# Shaping a minibinder against fluoroacetyl-CoA thioesterase

An aspartate stands on a helix of bacterial fluoroacetyl-CoA thioesterase, offering a negative charge amid alanines and polar side chains. That helix, with nearby strands and loops, forms the target site for a 94-residue helical minibinder. All structures and binding effects described here come from computation, not from experiment.

Target sequence: MSVTVGSKGRAACVVNDQNTAAAVGSGLLPVFATPQMIALMENAAVDATQASLEEGQGTVGTRLDVSHDAATPVGMQVWAEAEVTAVDGRKLTFAVTAYDETGPIGKGTHERFIIQNDKFLAKAQGKKKGN

Starting binder sequence: GRLNLDEEDREELRALRDEFKEAAKKQDYMGIQRVRNKFYEFLRRRLKGEDFKEFYQRARDLFYRFIAEFLKTGDEAIAENYLASLAALLRALQ

Co-folded model of the target and the binder:
């Protein structure tokens, strides 16, 4: 397993009645929601790295520093691209950009950590005092 | 072959294919990606790392072509063509 700097991924969708700011409660207008752009960027980052991981591993998001610079109406395609810019042990850093059919709509940086899926989940569930 | 599938494996693949078709029918773009990721993990568990990486590269190219066309119309035939191409890749491993 080896994630390399320069590895790229992408994710895409169409703006619809389920992923607008009005629909998800992040604003009042029927335009592509900022949280949904961020989810798309995270999906692109997973796409960039998942094949390079070992069985049972995944990544979890730990930080986002992004701007959402332009609105996209219902019916338009949107996509995100992610590129690995640094690898520091289990910490992965990405440049992320989102687009609609007219051009860039948002950009920034994203950090994820490589984790063992079962162990990470068990630790989170342990907050319920075992069971 | 490099990929040996028993009956439980084939049933799991059939369930994933059915889940994918349902997501495509509903134009559930996040669901499509989620099922794709489940399928990749199914193969990672069953292929040696180098064979998985080789398959992943080809499957990723197919998926990008599929999604680019699928987003234009939502035509289920485009999803069916993708699944057929993916099945052909799997047969080459067996």
């Amino acid at each position: 397993m080896s994630v390399t700097v320069g590895s790229k991924g992408r994710a895409a969708c169409v703006v619809n009645d389920q992923n607008t700011a009005a629909a998800v409660g992040s604003g009042l207008l029927p335009v592509f929601a900022t949280p949904q752009m961020i989810a798309l960027m995270e999906n692109a980052a997973v796409d960039a790295t998942q094949a390079s991981l070992e069985e049972g591993q995944g990544t979890v998001g730990t930080r986002l520093d992004v701007s959402h610079d332009a609105a996209t109406p219902v019916g338009m395609q949107v996509w995100a691209e992610a590129e690995v810019t640094a690898v520091d042990g289990r910490k992965l850093t990405f440049a992320v950009t989102a687009y609609d059919e007219t051009g860039p709509i948002g950009k920034g940086t994203h950090e994820r950590f490589i984790i063992q899926n079962d162990k990470f989940l068990a630790k989170a569930q342990g907050k319920k005092k075992g069971n | 072959g490099r990929l040996n599938l028993d009956e439980e494996d084939r049933e799991e693949l059939r369930a994933l294919r059915d889940e994918f078709k349902e997501a495509a029918k509903k134009q559930d773009y996040m669901g499509i990606q989620r099922v794709r990721n489940k399928f990749y993990e199914f193969l990672r568990r069953r292929l040696k790392g180098e064979d998985f990486k080789e398959f992943y590269q080809r499957a990723r190219d197919l998926f990008y072509r599929f999604i680019a066309e699928f987003l234009k119309t939502g035509d289920e035939a485009i999803a069916e063509n993708y699944l057929a191409s993916l099945a052909a890749l799997l047969r080459a491993l067996q």

The aspartate is the target's Asp47, and at the start it forms salt bridges with the binder's Arg36 and Arg60. The binder's second and third helices supply the contacts. Each step makes its substitutions in the current lead, the best design so far, and is judged against it.

## Step 1: tyrosine 56 to arginine and lysine 72 to glutamate

The binder's Tyr56, on helix 3, hydrogen-bonds to the backbone of the target's Asp47 and rests against Ala51, while binder Lys72 only grazes the target's Gln77. What happens when they become arginine and glutamate?

The modelled interaction gets weaker, and the starting design remains the lead. Both new residues keep their predecessors' contacts, although binder Leu71 loses touch with the target's Ala12. These contacts explain little, and neither substitution can be blamed alone.

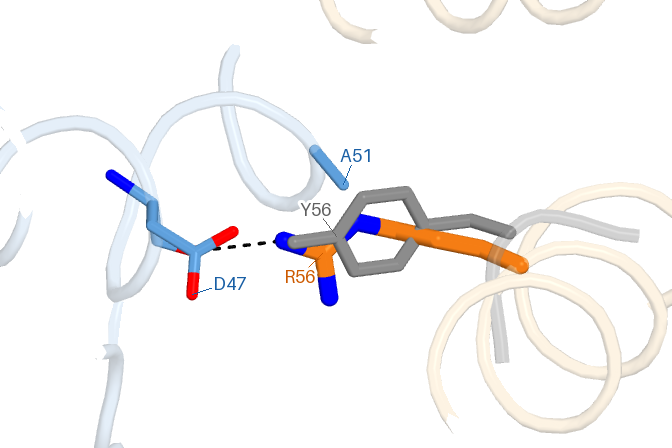
Tyrosine 56 to arginine beside the target's Asp47 and Ala51, with the old side chain in gray, the new one in orange and target residues in blue. These views use one predicted model apiece and draw its polar contacts as dashes; some don't hold up in repeat predictions, and the text doesn't count them.

## Step 2: glutamine 33 to asparagine and leucine 71 to valine

On helix 2, the binder's Gln33 lies against the target's Asn43 and hydrogen-bonds to its backbone. Leu71, on helix 3, covers the target's Ala12, Cys13, Val14 and Gln77. What does shortening both side chains do?

Predicted affinity rises, and both substitutions are carried forward. Asn33 still touches the target's Asn43, without the hydrogen bond, and Val71 sits against Val14 and Gln77. The backbone of binder Lys26 and Gln27 gains hydrogen bonds to the target's loop at Asn16 and Gln18, while binder Arg36 loses its salt bridge and Arg45 leaves the target's Glu55. Smaller side chains may let the binder settle closer to that loop, though their individual effects are unknown.

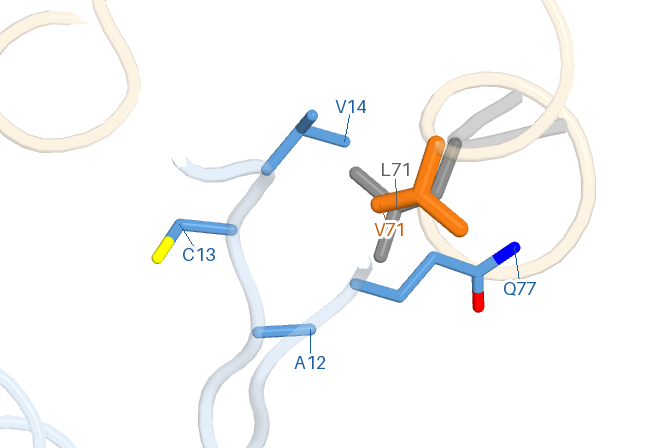
Leucine 71 to valine, with the target's Ala12, Cys13, Val14 and Gln77.

## Step 3: glutamate 41 to aspartate

The binder's Glu41 reaches from helix 2 to hydrogen-bond with the target's Gln50. How does the same charge fare on a shorter side chain?

The substitution is predicted to impair binding, so glutamate stays. Asp41 finds no lasting partner, and binder Arg60 and Tyr64 each lose a contact with the target's Asp47. Being a methylene shorter, aspartate probably cannot span the gap to Gln50.

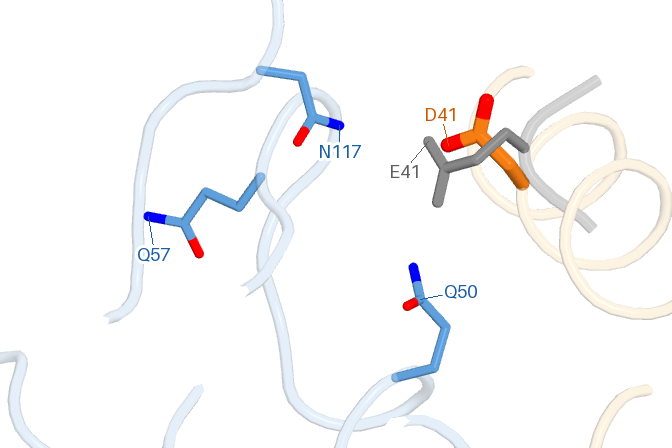
Glutamate 41 to aspartate near the target's Gln50, Gln57 and Asn117.

## Step 4: arginine 44 to tyrosine

The binder's Arg44, on helix 2, hydrogen-bonds to the backbone of the target's Gln50 and Leu53 and lies against Glu55. Can tyrosine take its place?

Predicted affinity falls sharply, and the lead is unchanged. The variant has no reliably modelled binding position. Arginine probably suits this spot because the target's helix ends here, leaving backbone carbonyls open to a positively charged donor. A rigid ring with a hydroxyl is a poor replacement.

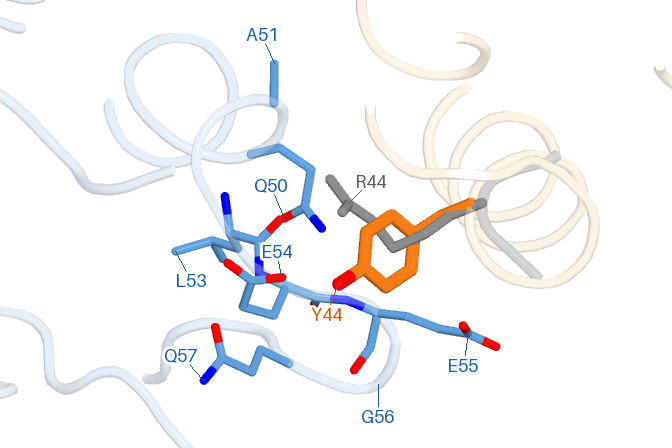
Arginine 44 to tyrosine, laid onto the earlier design's pose, with the target's Gln50, Leu53 and Glu55 among the residues drawn.

## Step 5: arginine 36 to histidine

In the current lead, the binder's Arg36 on helix 2 only brushes the target's Asn43 and Asp47. What follows from putting histidine there?

The modelled interaction gets much weaker, and arginine is retained. His36 makes no steady contact, binder Arg44 slips off the target's Glu55, and binder Arg60 loses its hydrogen bond to the Asp47 backbone. Arginine's light contacts hardly account for such a drop, but its charge may complement Asp47 from a distance, as a mostly neutral histidine would not.

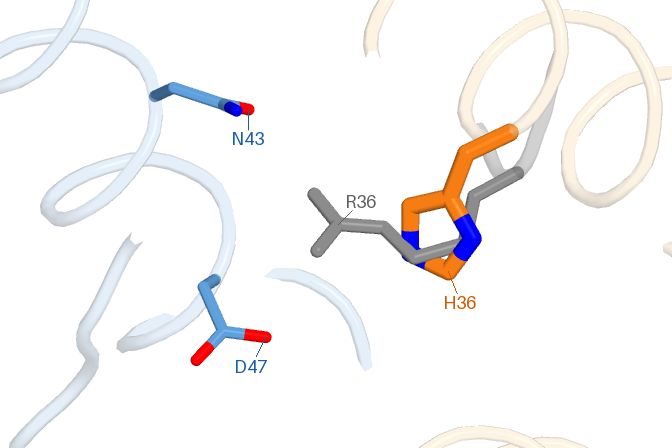
Arginine 36 to histidine beside the target's Asn43 and Asp47.

## Step 6: asparagine 33 to arginine

The binder's Asn33 rests against the target's Asn43. What does a long, positive side chain do here?

It is predicted to impair binding severely and is not kept. Arg33 hydrogen-bonds to the backbone of the target's Ala12, and binder Tyr56 gains a hydrogen bond to Asp47. However, binder Gln27 loses its bond to the target's Gln18, and binder Arg60 its bond to the Asp47 backbone. The extra bulk may nudge the binder out of place.

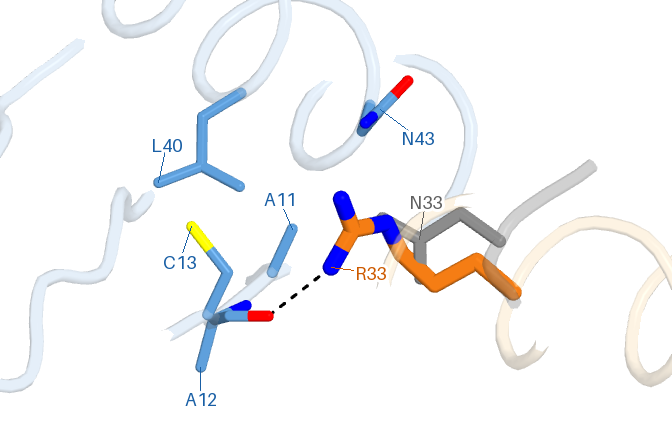
Asparagine 33 to arginine, with the target's Ala11, Ala12, Cys13, Leu40 and Asn43.

## Step 7: arginine 44 to glutamate

The binder's Arg44 donates hydrogen bonds to the target's backbone at Gln50 and Leu53, next to Glu55. What if its charge is reversed?

Predicted affinity falls steeply, leaving the lead as it is. No dependable complex emerges. A charged glutamate cannot donate to carbonyls, and the target's Glu54 and Glu55 would probably repel it.

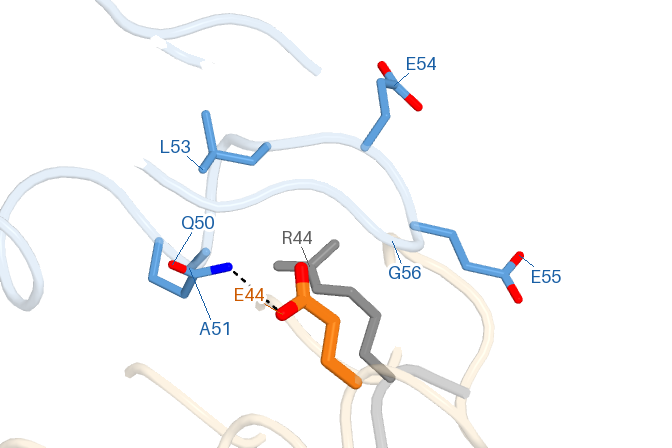
Arginine 44 to glutamate near the target's Gln50, Leu53, Glu54 and Glu55.

## Step 8: arginine 44 to lysine and tyrosine 64 to methionine

The binder's Arg44 holds the target's backbone at Gln50 and Leu53 and touches Glu55. On helix 3, its Tyr64 lies against the target's Arg10 and Asp47 and hydrogen-bonds to the latter. How do lysine and methionine compare?

Together they make the modelled interaction weaker, and neither is adopted. Lys44 keeps the backbone hydrogen bonds, consistent with the value of a long, positive donor, while binder Arg45 takes over the Glu55 contact. Met64 touches only Arg10, and binder Arg60 loses its bonds to the backbone of the target's Lys8 and Asp47. Either substitution could contribute to the loss.

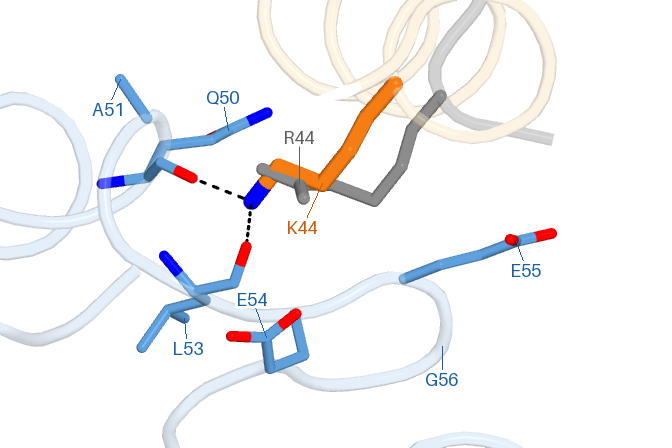
Arginine 44 to lysine, with the target's Gln50, Leu53, Glu54 and Glu55.

## Step 9: arginine 44 to leucine

Besides bonding to the target's Gln50 and Leu53 backbone, the binder's Arg44 leans on Glu55. How does a purely hydrophobic side chain serve?

Leucine is predicted to impair binding greatly, so Arg44 stays. The variant cannot be placed on the target with confidence. Leucine has neither charge nor side-chain donors, and would presumably leave those carbonyls without a partner.

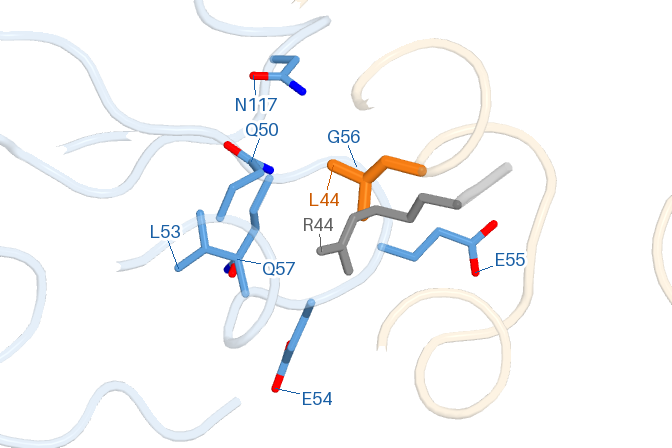
Arginine 44 to leucine near the target's Gln50, Leu53, Glu54 and Glu55.

## Step 10: arginine 44 to glutamine and arginine 60 to valine

The binder's Arg44 bonds to the target's Gln50 and Leu53 backbone. Arg60, on helix 3, forms a salt bridge with the target's Asp47 and hydrogen-bonds to the backbone of Lys8 and Asp47. What happens when both become neutral?

The modelled interaction gets far weaker, and both arginines are retained. The binder's position becomes uncertain. Glutamine can donate hydrogen bonds but is shorter and uncharged, and valine can reproduce none of Arg60's polar contacts. Both may matter, but this step cannot separate them.

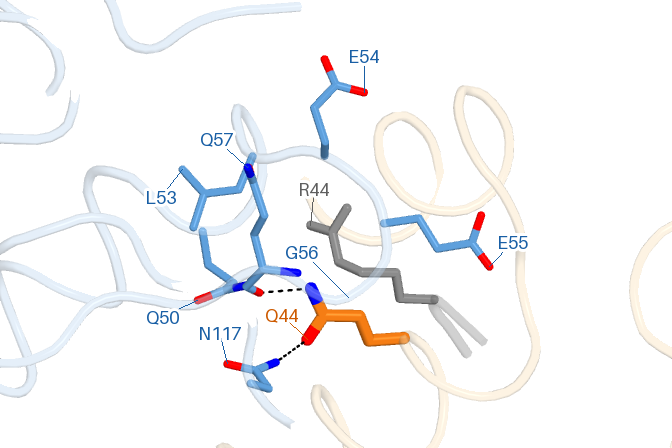
Arginine 44 to glutamine, with the target's Gln50, Leu53, Glu54 and Glu55.

## Step 11: alanine 68 to aspartate

The binder's Ala68, a turn along helix 3 from Tyr64, has no steady contact with the target. What does a negative charge do there?

Predicted affinity rises, and Asp68 joins the current lead. It forms a salt bridge with the target's Arg10. Binder Tyr64 no longer presses against the target's Asp47 but keeps its hydrogen bond. The gain probably comes from adding a charge pair at a previously unused position.

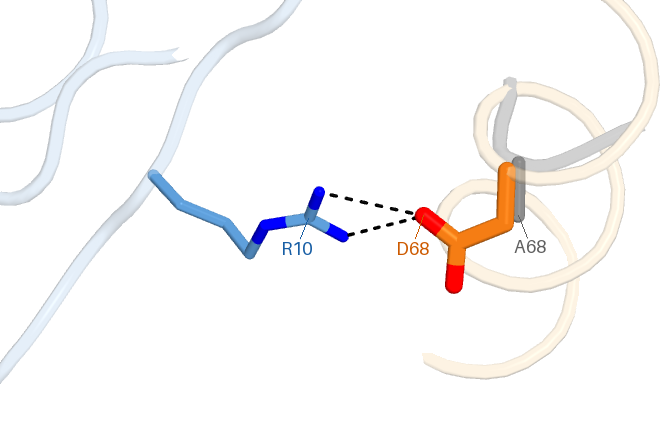
Alanine 68 to aspartate beside the target's Arg10.

## Step 12: tyrosine 64 to glutamate

The binder's Tyr64 lies against the target's Arg10 and hydrogen-bonds to Asp47. What is the effect of an acid here too?

The substitution is predicted to impair binding, and tyrosine stays. Glu64 forms a salt bridge with Arg10 but gives up the Asp47 bond. Binder Arg36 gains contacts with both of those target residues, and binder Arg44 shifts from the target's Glu55 to Glu54. Binder Tyr56 and Arg60 lose bonds to the target's backbone at Asp47 and Lys8, respectively. Tyrosine probably suits both neighbors, whereas glutamate attracts one and may repel the other.

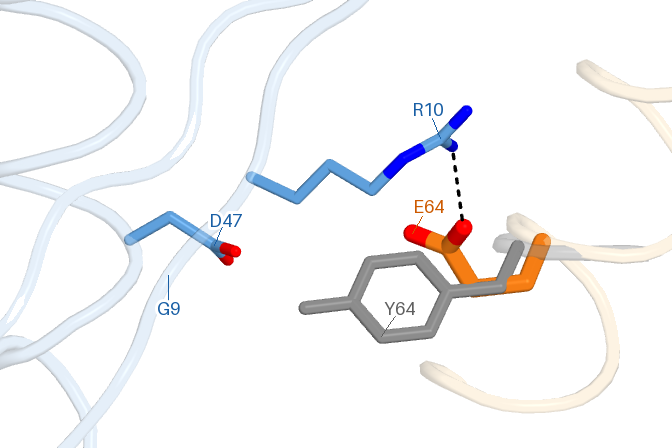
Tyrosine 64 to glutamate, with the target's Gly9, Arg10 and Asp47.

## Step 13: tyrosine 29 to tryptophan and isoleucine 67 to leucine

The binder's Tyr29, on helix 2, covers the target's Cys13 and Val14, while Ile67 on helix 3 just skims Ala12. How do a larger ring and a differently branched chain fit?

Predicted affinity falls a long way, and the pair is dropped. Trp29 extends its contact to the target's Ala12, and Leu67 grazes Arg10 and Ala12. Meanwhile, binder Gln27 loses its bond to the target's Gln18, Arg60 its bond to the Asp47 backbone, and Val71 a contact with Cys13. Crowding along the strand is plausible, though it cannot be assigned to either substitution.

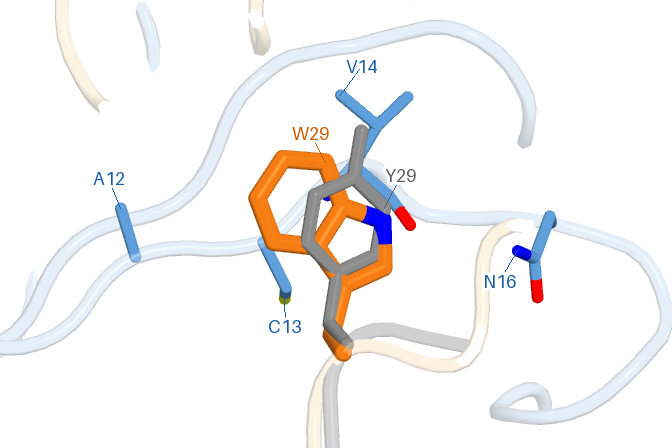
Tyrosine 29 to tryptophan near the target's Ala12, Cys13, Val14 and Asn16.

## Step 14: tyrosine 56 to histidine

The binder's Tyr56 touches the target's Ala51 and hydrogen-bonds to the Asp47 backbone. What comes of a smaller ring?

The modelled interaction gets stronger, and His56 is carried forward. It keeps the Ala51 contact without the hydrogen bond. The contacts do not explain the gain, although a compact ring may sit more easily against the target's helix.

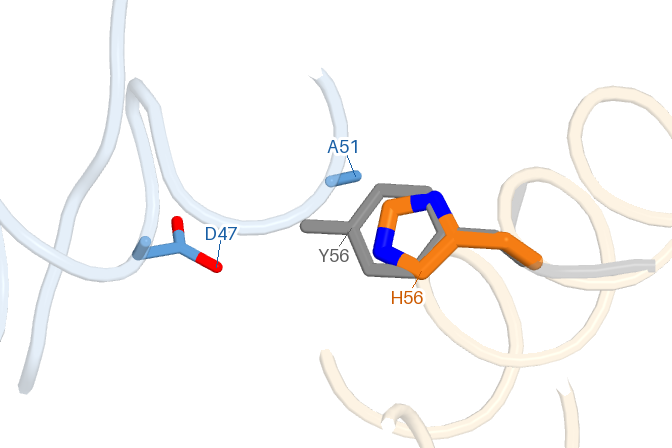
Tyrosine 56 to histidine beside the target's Asp47 and Ala51.

## Step 15: histidine 56 to tyrosine and tyrosine 64 to methionine

The binder's His56 rests on the target's Ala51, and its Tyr64 links the target's Arg10 and Asp47. How does tyrosine at 56 fare alongside methionine at 64?

This combination is predicted to impair binding, so the lead stands. Tyr56 touches the target's Gln50 and Ala51, and Met64 only Arg10. Binder Arg60 loses its bond to the target's Lys8 backbone, presses on Asp47 and approaches the like-charged Arg10. Binder Glu41 and Phe52 lose the target's Gln50 and Ala51, respectively, while binder Lys53 picks up Met1. The interface appears to shift, and both substitutions may contribute.

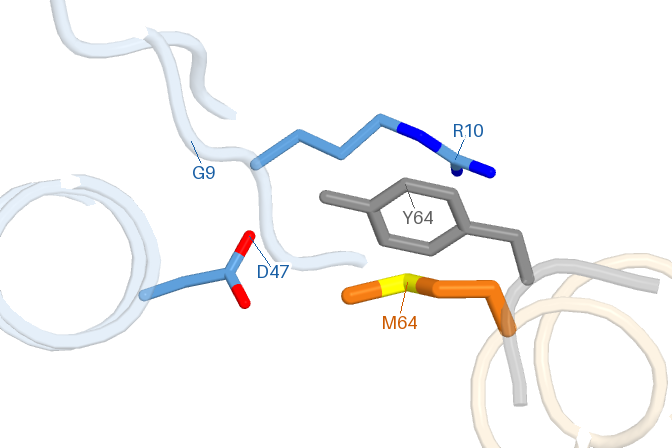
Tyrosine 64 to methionine, with the target's Gly9, Arg10 and Asp47.

## Step 16: tyrosine 64 to methionine

The binder's Tyr64 sets its ring against the target's Arg10 and hydrogen-bonds to Asp47. What does methionine do on its own?

Predicted affinity falls, and tyrosine is kept. Met64 scarcely reaches either residue. Binder Tyr40 and His56 gain contact with the target's Gln50, and binder Arg60 presses on Asp47 but loses its bonds to the Lys8 and Asp47 backbone. Every replacement tried for Tyr64 comes with the loss of that Lys8 bond, suggesting that tyrosine also helps position Arg60.

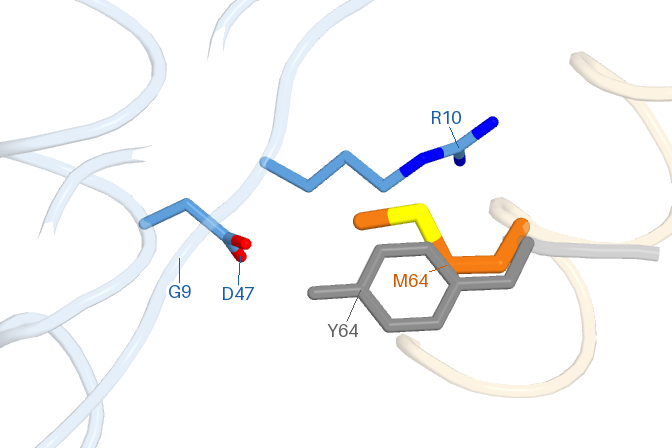
Tyrosine 64 to methionine as a single substitution, near the target's Gly9, Arg10 and Asp47.

## The resulting design

The best design is the lead from step 14. It carries glutamine 33 to asparagine, tyrosine 56 to histidine, alanine 68 to aspartate and leucine 71 to valine. Its interface is modelled with confidence, and its predicted binding is far stronger than that of the starting design.

Final binder sequence: GRLNLDEEDREELRALRDEFKEAAKKQDYMGINRVRNKFYEFLRRRLKGEDFKEFHQRARDLFYRFIDEFVKTGDEAIAENYLASLAALLRALQ

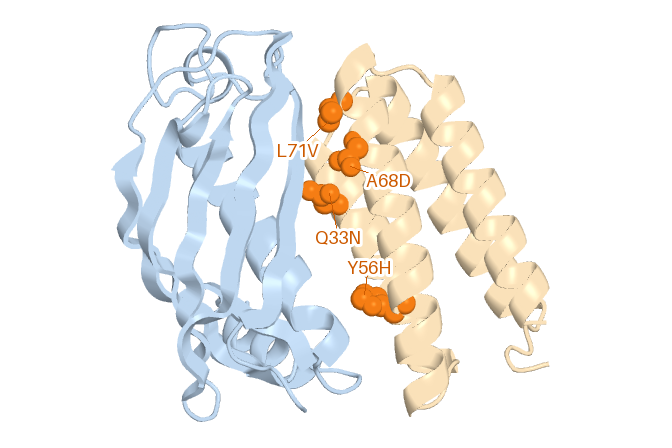
The whole final complex, with the target in pale blue, the binder in pale orange and the side chains that differ from the start as orange spheres.

## What this target wants from a binder

At the end of the target's helix, the predictions favor a long, positive donor at binder position 44, facing the backbone of Gln50, Ala51 and Leu53. Arginine does best, and lysine is the only alternative tried that keeps those backbone bonds to Gln50 and Leu53. Binder position 41 appears to need glutamate's reach to the target's Gln50, and histidine is preferred to tyrosine at 56, against Ala51.

Around the target's Asp47 and Arg10, the predictions favor arginine at binder position 36, tyrosine at 64 to serve both residues, and aspartate at 68 to pair with Arg10. Binder Arg60 appears central to this network, although it is never changed alone.

Toward the target's Cys13 and Val14, the favored binder keeps Tyr29 and combines the compact Asn33 and Val71, with its backbone at 26 and 27 meeting the target's Gln18 and Asn16.

The predictions argue against aromatic, hydrophobic or acidic residues at binder position 44, aspartate at 41, histidine at 36, arginine at 33, glutamate or methionine at 64, and tryptophan at 29 paired with leucine at 67. They tend to favor a new contact only when the surrounding hydrogen bonds survive it.